# Side-chain substitutions in an antibody Fv modelled against Trypanosoma Peroxin-14

The target is Peroxin-14 from Trypanosoma, possibly a single domain of the protein, with the sequence: GAMAWPEESEKRKRVSSAVQFLHDSRVKITPAANKIQFLKSKGLTTEEVCEAFEKAGQTIPLDEIKKIMN

The starting design is an antibody Fv, with the variable domains: VH: QVQLVESGGGLVKPGGSLRLSCAASGFTFGDSFRSWVRQAPGKGLEWVGRISLLPGYGTTDYAAPVKGRFTFSRDDSKNTLYLQMSSLKTEDTALYYCTTEIFDVSSIADLESYWGQGTLVTVSS VL: DIQMTQSPSSLSASVGDRVTITCRASQSIDNDLNWYQQKPGKAPKFLIYAASRLAGGVPSRFRGSGSGTDFTLTISSLQPEDFATYYCQQDDYGSSTFGQGTKVEIK

Here is the predicted structure of the unmutated complex.
Amino acid sequence: GAMAWPEESEKRKRVSSAVQFLHDSRVKITPAANKIQFLKSKGLTTEEVCEAFEKAGQTIPLDEIKKIMN
Amino acid sequence: QVQLVESGGGLVKPGGSLRLSCAASGFTFGDSFRSWVRQAPGKGLEWVGRISLLPGYGTTDYAAPVKGRFTFSRDDSKNTLYLQMSSLKTEDTALYYCTTEIFDVSSIADLESYWGQGTLVTVSS
Amino acid sequence: DIQMTQSPSSLSASVGDRVTITCRASQSIDNDLNWYQQKPGKAPKFLIYAASRLAGGVPSRFRGSGSGTDFTLTISSLQPEDFATYYCQQDDYGSSTFGQGTKVEIK
């Protein structure tokens, strides 16, 4: 059965889609700043962006993410 | 709804130039990769080049047969991408499709692809 | 550049048949492989991306499989509307290459 509130379900969708975006080979070679700006433009929070990069196995310094998200 | 409309094709002599246009609606420039793919009469599909339109990024890649002769440019106020073709050869004769790949972080599919109807370029003496 | 070789170049099959089309890359492309369907006079239609993921609205009788260098598009039960030419495409960061196409004719 469902284990999450509606807003948590939407967070999981955004993060899953972001991970798929980050796995695209053409996106992998795109500078991190541009990938973060894209995800920001789609409404992801800083936490969601961090989780997406972590799940995609791509190490990005948290302070770099924060600078672009602010 | 995403729509792509190509224009600018026509008849040109070898050595000549043409500028193709790809006018887009229904998405933001920063959401996509945009490509040109051509198809010579009775032949298969051939990739021509791609531009990344992710925010603040504009890297271009071209197929070897066209590198140095074809160049992307854009007019963001018209939501239009251009393909400037120069030093045209008879081998460039083809129907030129504009295509876009859009990442949709709100959908389960995650990647969508849209194609225009094509614009015909004929390079003949 | 990566060369993409499709087989067969053409085939004839009956409605209800299982159809298999293969695509071989000249070097490993992981799963960076798309499939397209093109009917005469029409723009290509996006079928499969990332080797095995169905595009939106594509019937489940279409299945993509493979990784590395060998890829397969399978149509599990051919329908009359599946008459078309099918293309694989390697789509990588620096370049992209289409296979030469496979024409599927309905008997």

The site comprises a helical stretch bearing K13, S17, Q20 and F21, a loop running through D24, S25, R26, V27 and T30, and a further helical stretch bearing N34, F38 and K42. At the start, VH L54 and VH F103 lie against F21 and F38. VH E101 and VL D91 form salt bridges with R26, VH D31 forms one with K42, and VL D32 and VL D92 hydrogen-bond to S25.

Binder residues carry the prefix VH or VL, while target residues carry none. Numbering is sequential along each chain and follows no antibody scheme. All structures and effects on binding are computed, not measured. Each step modifies the running best and is compared with it.

1. VL D32R, in CDR-L1, is expected to hurt binding. The aspartate hydrogen-bonds to S25, whereas the arginine variant has no reliable modelled pose. A long, positive side chain may be unwelcome so near R26, although without a pose this remains an inference. The starting design is retained.

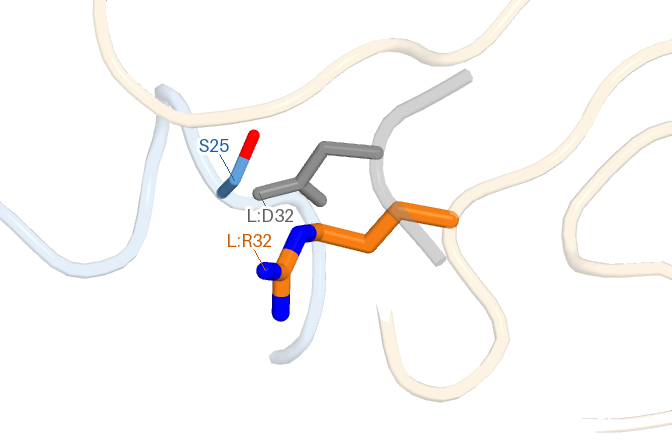
VL D32R beside target S25, with the old side chain in gray, the new one in orange and target residues in blue. Throughout, dashed lines are the polar contacts of just the one model drawn; the description keeps to bonds found in a majority of the models.

2. With VH V105F, in CDR-H3, predicted affinity increases greatly. The valine only grazes K42, but the phenylalanine rests against S17, A18, F21, F38, L39, K42 and L44, and its backbone hydrogen-bonds to K13. K13 also gains a backbone hydrogen bond from VH S107 and a salt bridge with VH D110. The ring appears to fill a largely hydrophobic pocket that valine is too short to reach, settling the neighbouring loop as it does so. This variant becomes the running best.

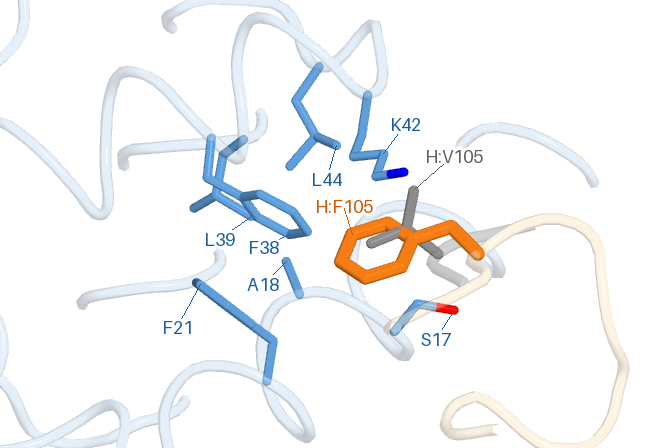
VH V105F with target S17, A18, F21, F38, L39, K42 and L44.

3. When VH D31G in CDR-H1 is combined with VH F105Y, the modelled interface deteriorates sharply. Beforehand, VH D31 only brushes F38 while VH F105 occupies the pocket; afterwards the complex cannot be placed with confidence. Burying a tyrosine hydroxyl among nonpolar side chains could be costly, and glycine could loosen CDR-H1, but the effects cannot be separated. Neither substitution is kept.

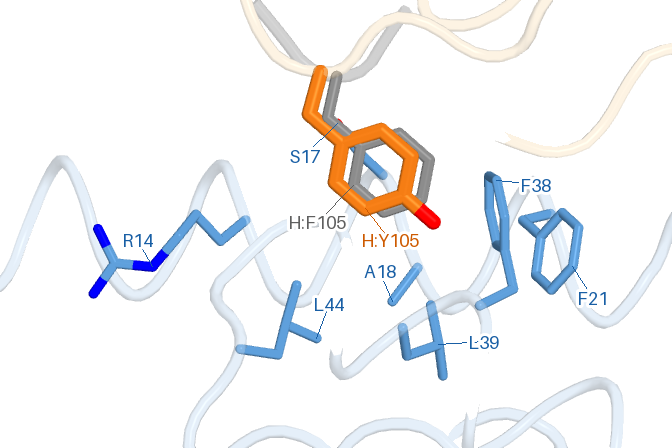
VH F105Y with target R14, S17, A18, F21, F38, L39 and L44.

4. The VH F105I variant is predicted to bind more weakly. Of the residues surrounding the phenylalanine, isoleucine contacts only K42. The bonds from VH S107 and VH D110 to K13 disappear, and at S25 a backbone hydrogen bond from VL D91 replaces the bond from VL D92. Hydrophobicity alone thus seems insufficient: like valine, the β-branched isoleucine lacks the reach and flat face of the ring. Phenylalanine stays.

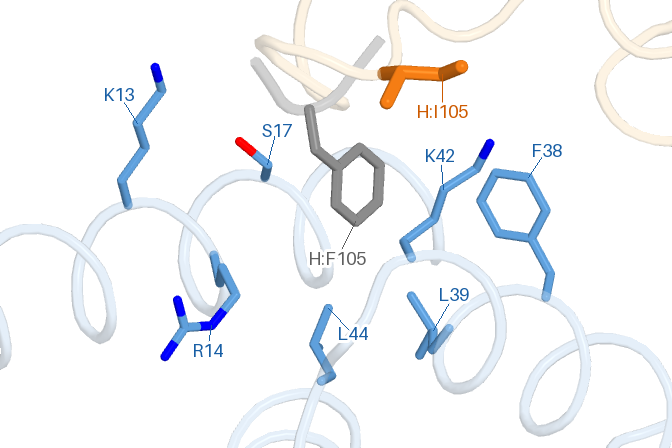
VH F105I with target K13, R14, S17, F38, L39, K42 and L44.

5. VL D32T leaves predicted affinity essentially unchanged. Threonine gives up the hydrogen bond to S25 and makes only marginal contact there. That bond therefore appears dispensable, which suggests that the penalty in step 1 comes from the size or charge of arginine. The running best keeps its aspartate.

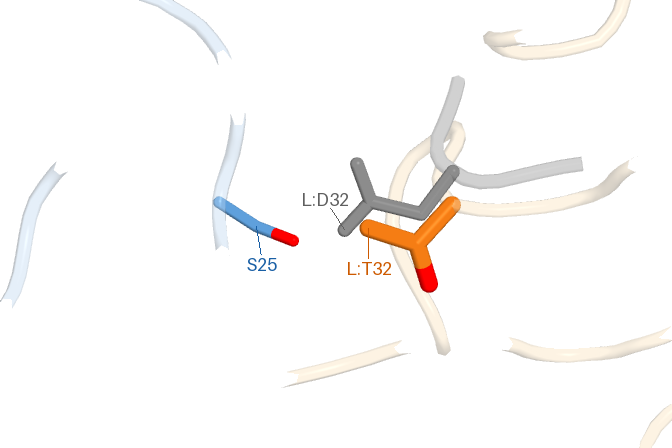
VL D32T beside target S25.

6. After VH Y57S, in CDR-H2, the modelled interaction is about as strong as before. The tyrosine lies across T30, P31 and N34, whereas serine scarcely reaches N34. Packing at this edge of the site apparently contributes little, even from a large ring. The substitution is not adopted.

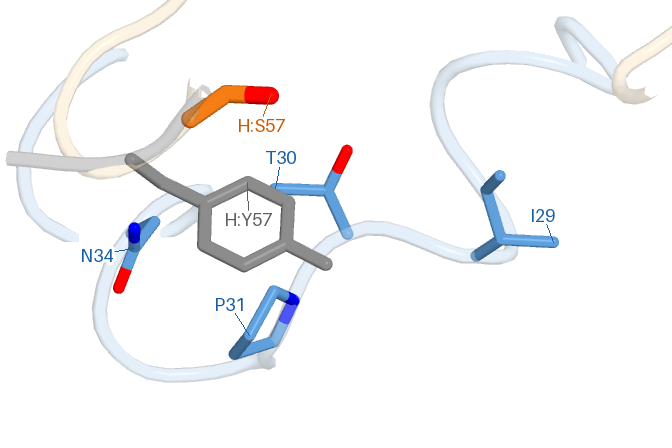
VH Y57S with target I29, T30, P31 and N34.

7. Together, VH F103I and VH D110S in CDR-H3 are expected to hurt binding severely. VH F103 lies against F21, D24, V27 and F38, with a backbone hydrogen bond to K42, while VH D110 pairs with K13 and hydrogen-bonds to S17. The variant yields no trustworthy pose. Losing either the aromatic surface or the complementary charge could be responsible, and both substitutions are discarded.

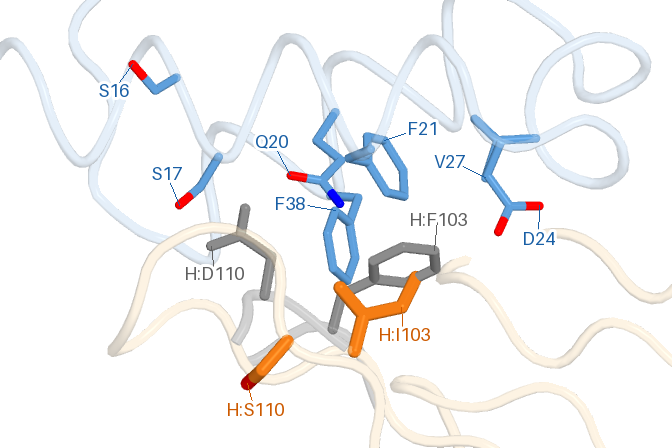
VH F103I and VH D110S with target S16, S17, Q20, F21, D24, V27 and F38.

8. VL D91G, in CDR-L3, makes no appreciable difference to predicted binding. The aspartate's packing and salt bridge with R26 give way to a backbone hydrogen bond to S25, and VL D92 loses its own bond to that serine. VH R50 also no longer sits close to the like-charged R26. Relief of this repulsion may offset the lost salt bridge, particularly as VH E101 still pairs with R26. The running best is unaltered.

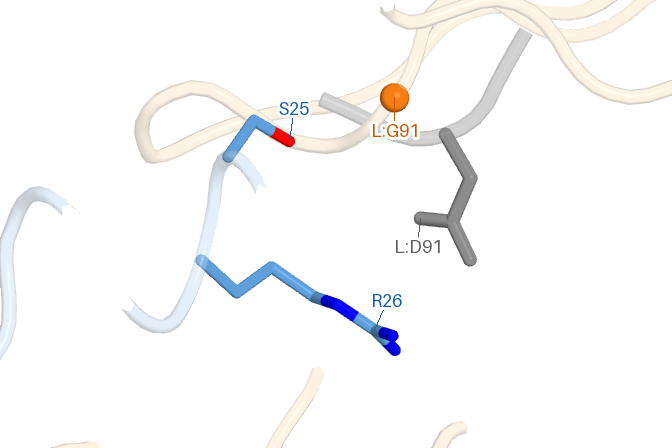
VL D91G with target S25 and R26.

9. With VH S107G, in CDR-H3, the modelled interface improves. Glycine preserves the serine's backbone hydrogen bond to K13. VH D110 gains packing against Q20, while VH F105 loses its backbone bond to K13. This exchange does not clearly explain the gain, but glycine may allow the loop to turn with less strain. The substitution joins VH V105F in the running best.

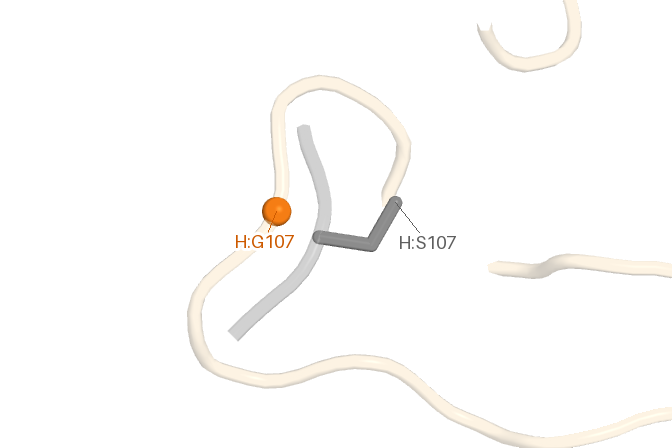
VH S107G, with no target residue close enough to be drawn.

10. Predicted affinity decreases with VH L111V, also in CDR-H3. Leucine makes only a glancing contact with R26 and valine has no persistent target contact, while VL Y93 gains packing against R26. These small shifts hardly account for the loss; the leucine may instead support the loop from within the Fv. It is retained.

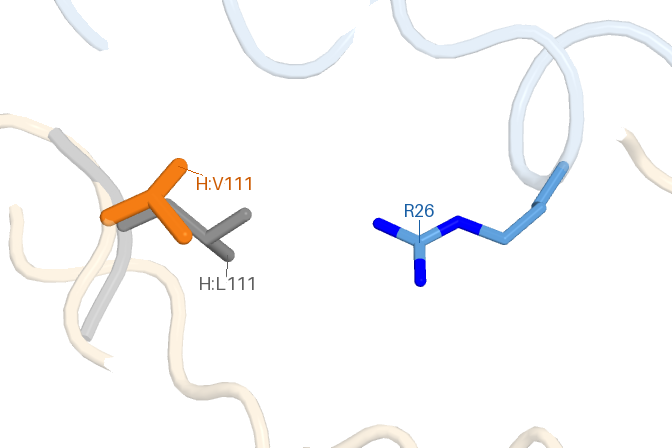
VH L111V near target R26.

11. The variant carrying VH L54R in CDR-H2 and VH D110E is predicted to bind far more weakly. VH L54 rests on F21, T30 and F38, and VH D110 engages K13, S17 and Q20, but no dependable pose emerges once they are replaced. Arginine would bring charge onto a hydrophobic patch, while glutamate would keep the negative charge but lengthen the side chain. Either could be at fault, and neither is carried forward.

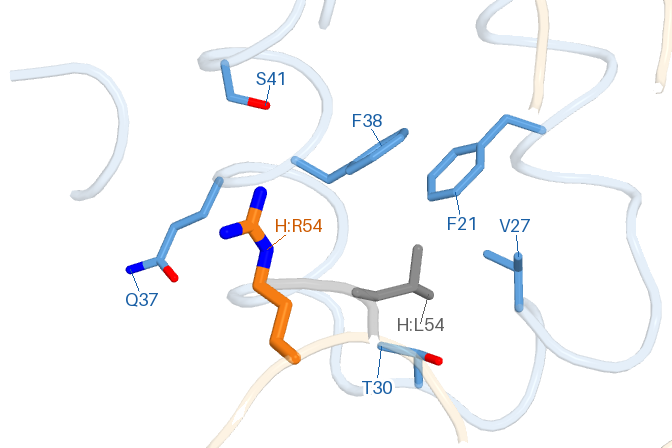
VH L54R with target F21, V27, T30, Q37, F38 and S41.

12. With the adjacent CDR-H2 substitutions VH G56L and VH Y57G, the modelled interaction gets stronger. VH position 56 trades a backbone hydrogen bond to N34 for leucine packing against F21, V27 and T30, and VH position 57 loses its contacts with T30, P31 and N34. Nearby, VH L54 leaves F21 and T30, VH F33 leaves V27, and VH L53 meets F38. In CDR-H3, the backbones of VH D104 and VH A109 gain hydrogen bonds to S17 and K13, respectively. The loop seems to rearrange so that the new leucine covers the hydrophobic patch, perhaps eased by the neighbouring glycine. The gain belongs to the pair, and both enter the running best.

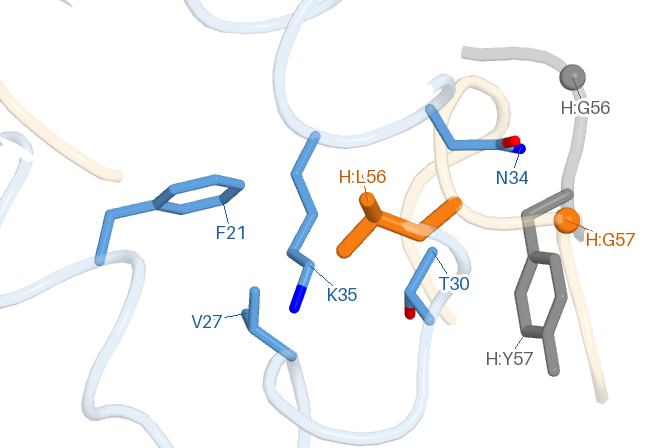
VH G56L and VH Y57G with target F21, V27, T30, N34 and K35, with the old binder laid onto the new pose.

13. VL A50Y, in CDR-L2, is expected neither to help nor to hurt. Alanine has no lasting target contact, whereas tyrosine lies against Q20 and D24 and hydrogen-bonds to D24. VH L56 also reaches N34, but VL R53 loses its hydrogen bond to Q20. One polar interaction may simply be replacing another, so the added contact brings no net benefit. Alanine remains.

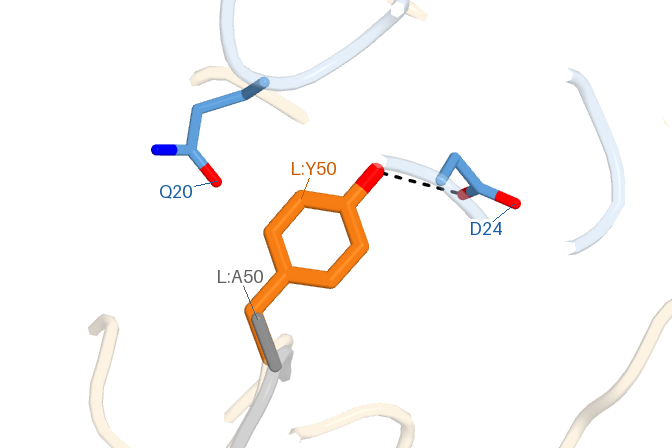
VL A50Y with target Q20 and D24.

14. VH D104L, in CDR-H3, causes a large decrease in predicted affinity. The backbone hydrogen bond to S17 is lost, and leucine only skims Q20 and F21. VH D31 loses both F38 and its salt bridge with K42, and VH L56 leaves V27. New contacts, from the VH I102 backbone to R26 and from VH F103 to F38, do not compensate. Since leucine could in principle form the same backbone bond, the aspartate probably matters by maintaining the loop's shape. It stays in place.

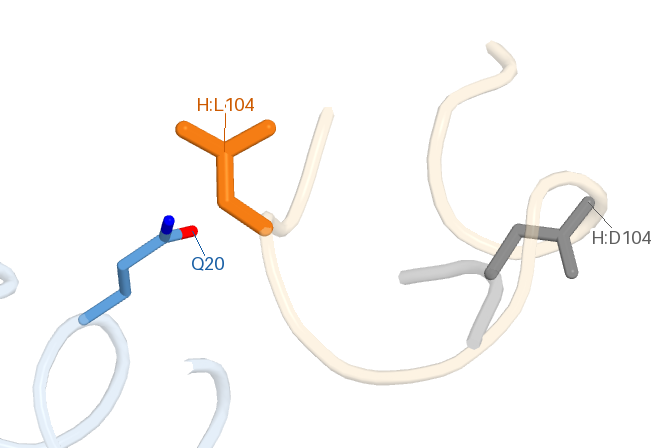
VH D104L near target Q20, with the old binder laid onto the new pose.

15. On introducing VL D91Y, the modelled interface deteriorates markedly. Tyrosine still lies against R26 but cannot form the salt bridge. Further away, VH D31 loses contact with F38 and VH I108 loses a backbone hydrogen bond to K13. Glycine also removes the charge and is tolerated in the earlier design of step 8, so the likelier cause is a bulky ring disturbing the fit of the Fv. The substitution is rejected.

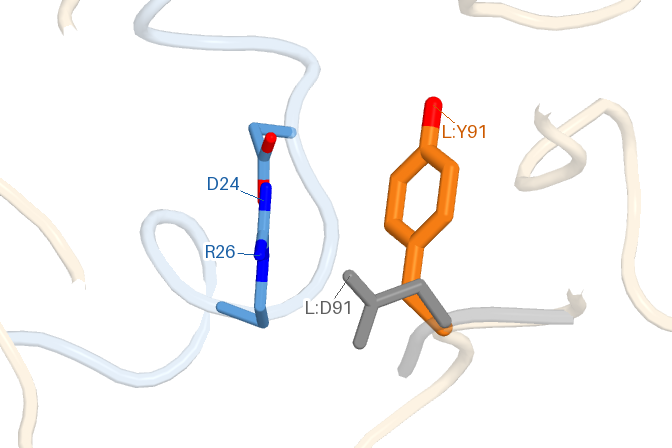
VL D91Y with target D24 and R26.

The best design overall is that of step 12, carrying VH G56L, VH Y57G, VH V105F and VH S107G. Its interface is modelled with confidence, and it is predicted to bind much more tightly than the starting design.

Its sequences are: VH: QVQLVESGGGLVKPGGSLRLSCAASGFTFGDSFRSWVRQAPGKGLEWVGRISLLPLGGTTDYAAPVKGRFTFSRDDSKNTLYLQMSSLKTEDTALYYCTTEIFDFSGIADLESYWGQGTLVTVSS VL: DIQMTQSPSSLSASVGDRVTITCRASQSIDNDLNWYQQKPGKAPKFLIYAASRLAGGVPSRFRGSGSGTDFTLTISSLQPEDFATYYCQQDDYGSSTFGQGTKVEIK

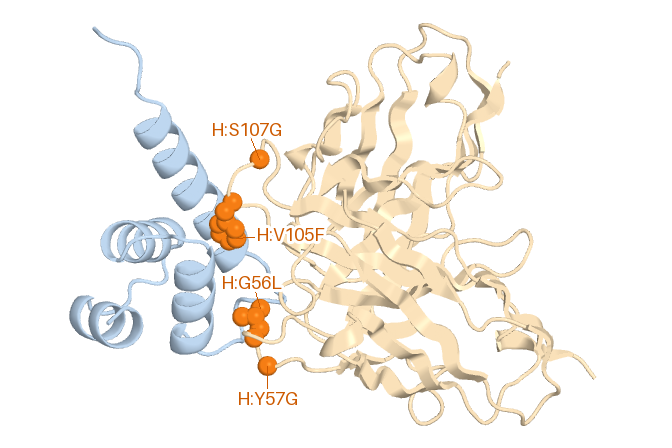
The whole final complex, with the target in pale blue, the binder in pale orange and side chains that differ from the start as orange spheres.

For this target, the predictions chiefly favor hydrophobic coverage of the surface around F21 and F38. The clearest preference is for phenylalanine at VH 105, reaching into the pocket lined by A18, L39 and L44, where valine and isoleucine fall short. Leucine at VH 56, paired with glycine at VH 57, covers F21, V27 and T30 alongside VH F103. Glycine at VH 107, aspartate at VH 104 and leucine at VH 111 are also favored, probably because they shape CDR-H3, whose backbone hydrogen-bonds to K13 and S17.

Around this core, acidic residues meet the target's positive charges: VH D110 at K13, VH E101 and VL D91 at R26, and VH D31 at K42. Not every polar contact is needed, since VL 32 tolerates threonine, VL 91 tolerates glycine, and a new hydrogen bond from VL 50 adds no net benefit. The predictions disfavor arginine at VL 32 and tyrosine at VL 91, both beside the S25–R26 loop. Tyrosine at VH 105, arginine at VH 54, isoleucine at VH 103, glycine at VH 31, and serine or glutamate at VH 110 also warrant caution, although each is tested only as part of an unfavorable pair.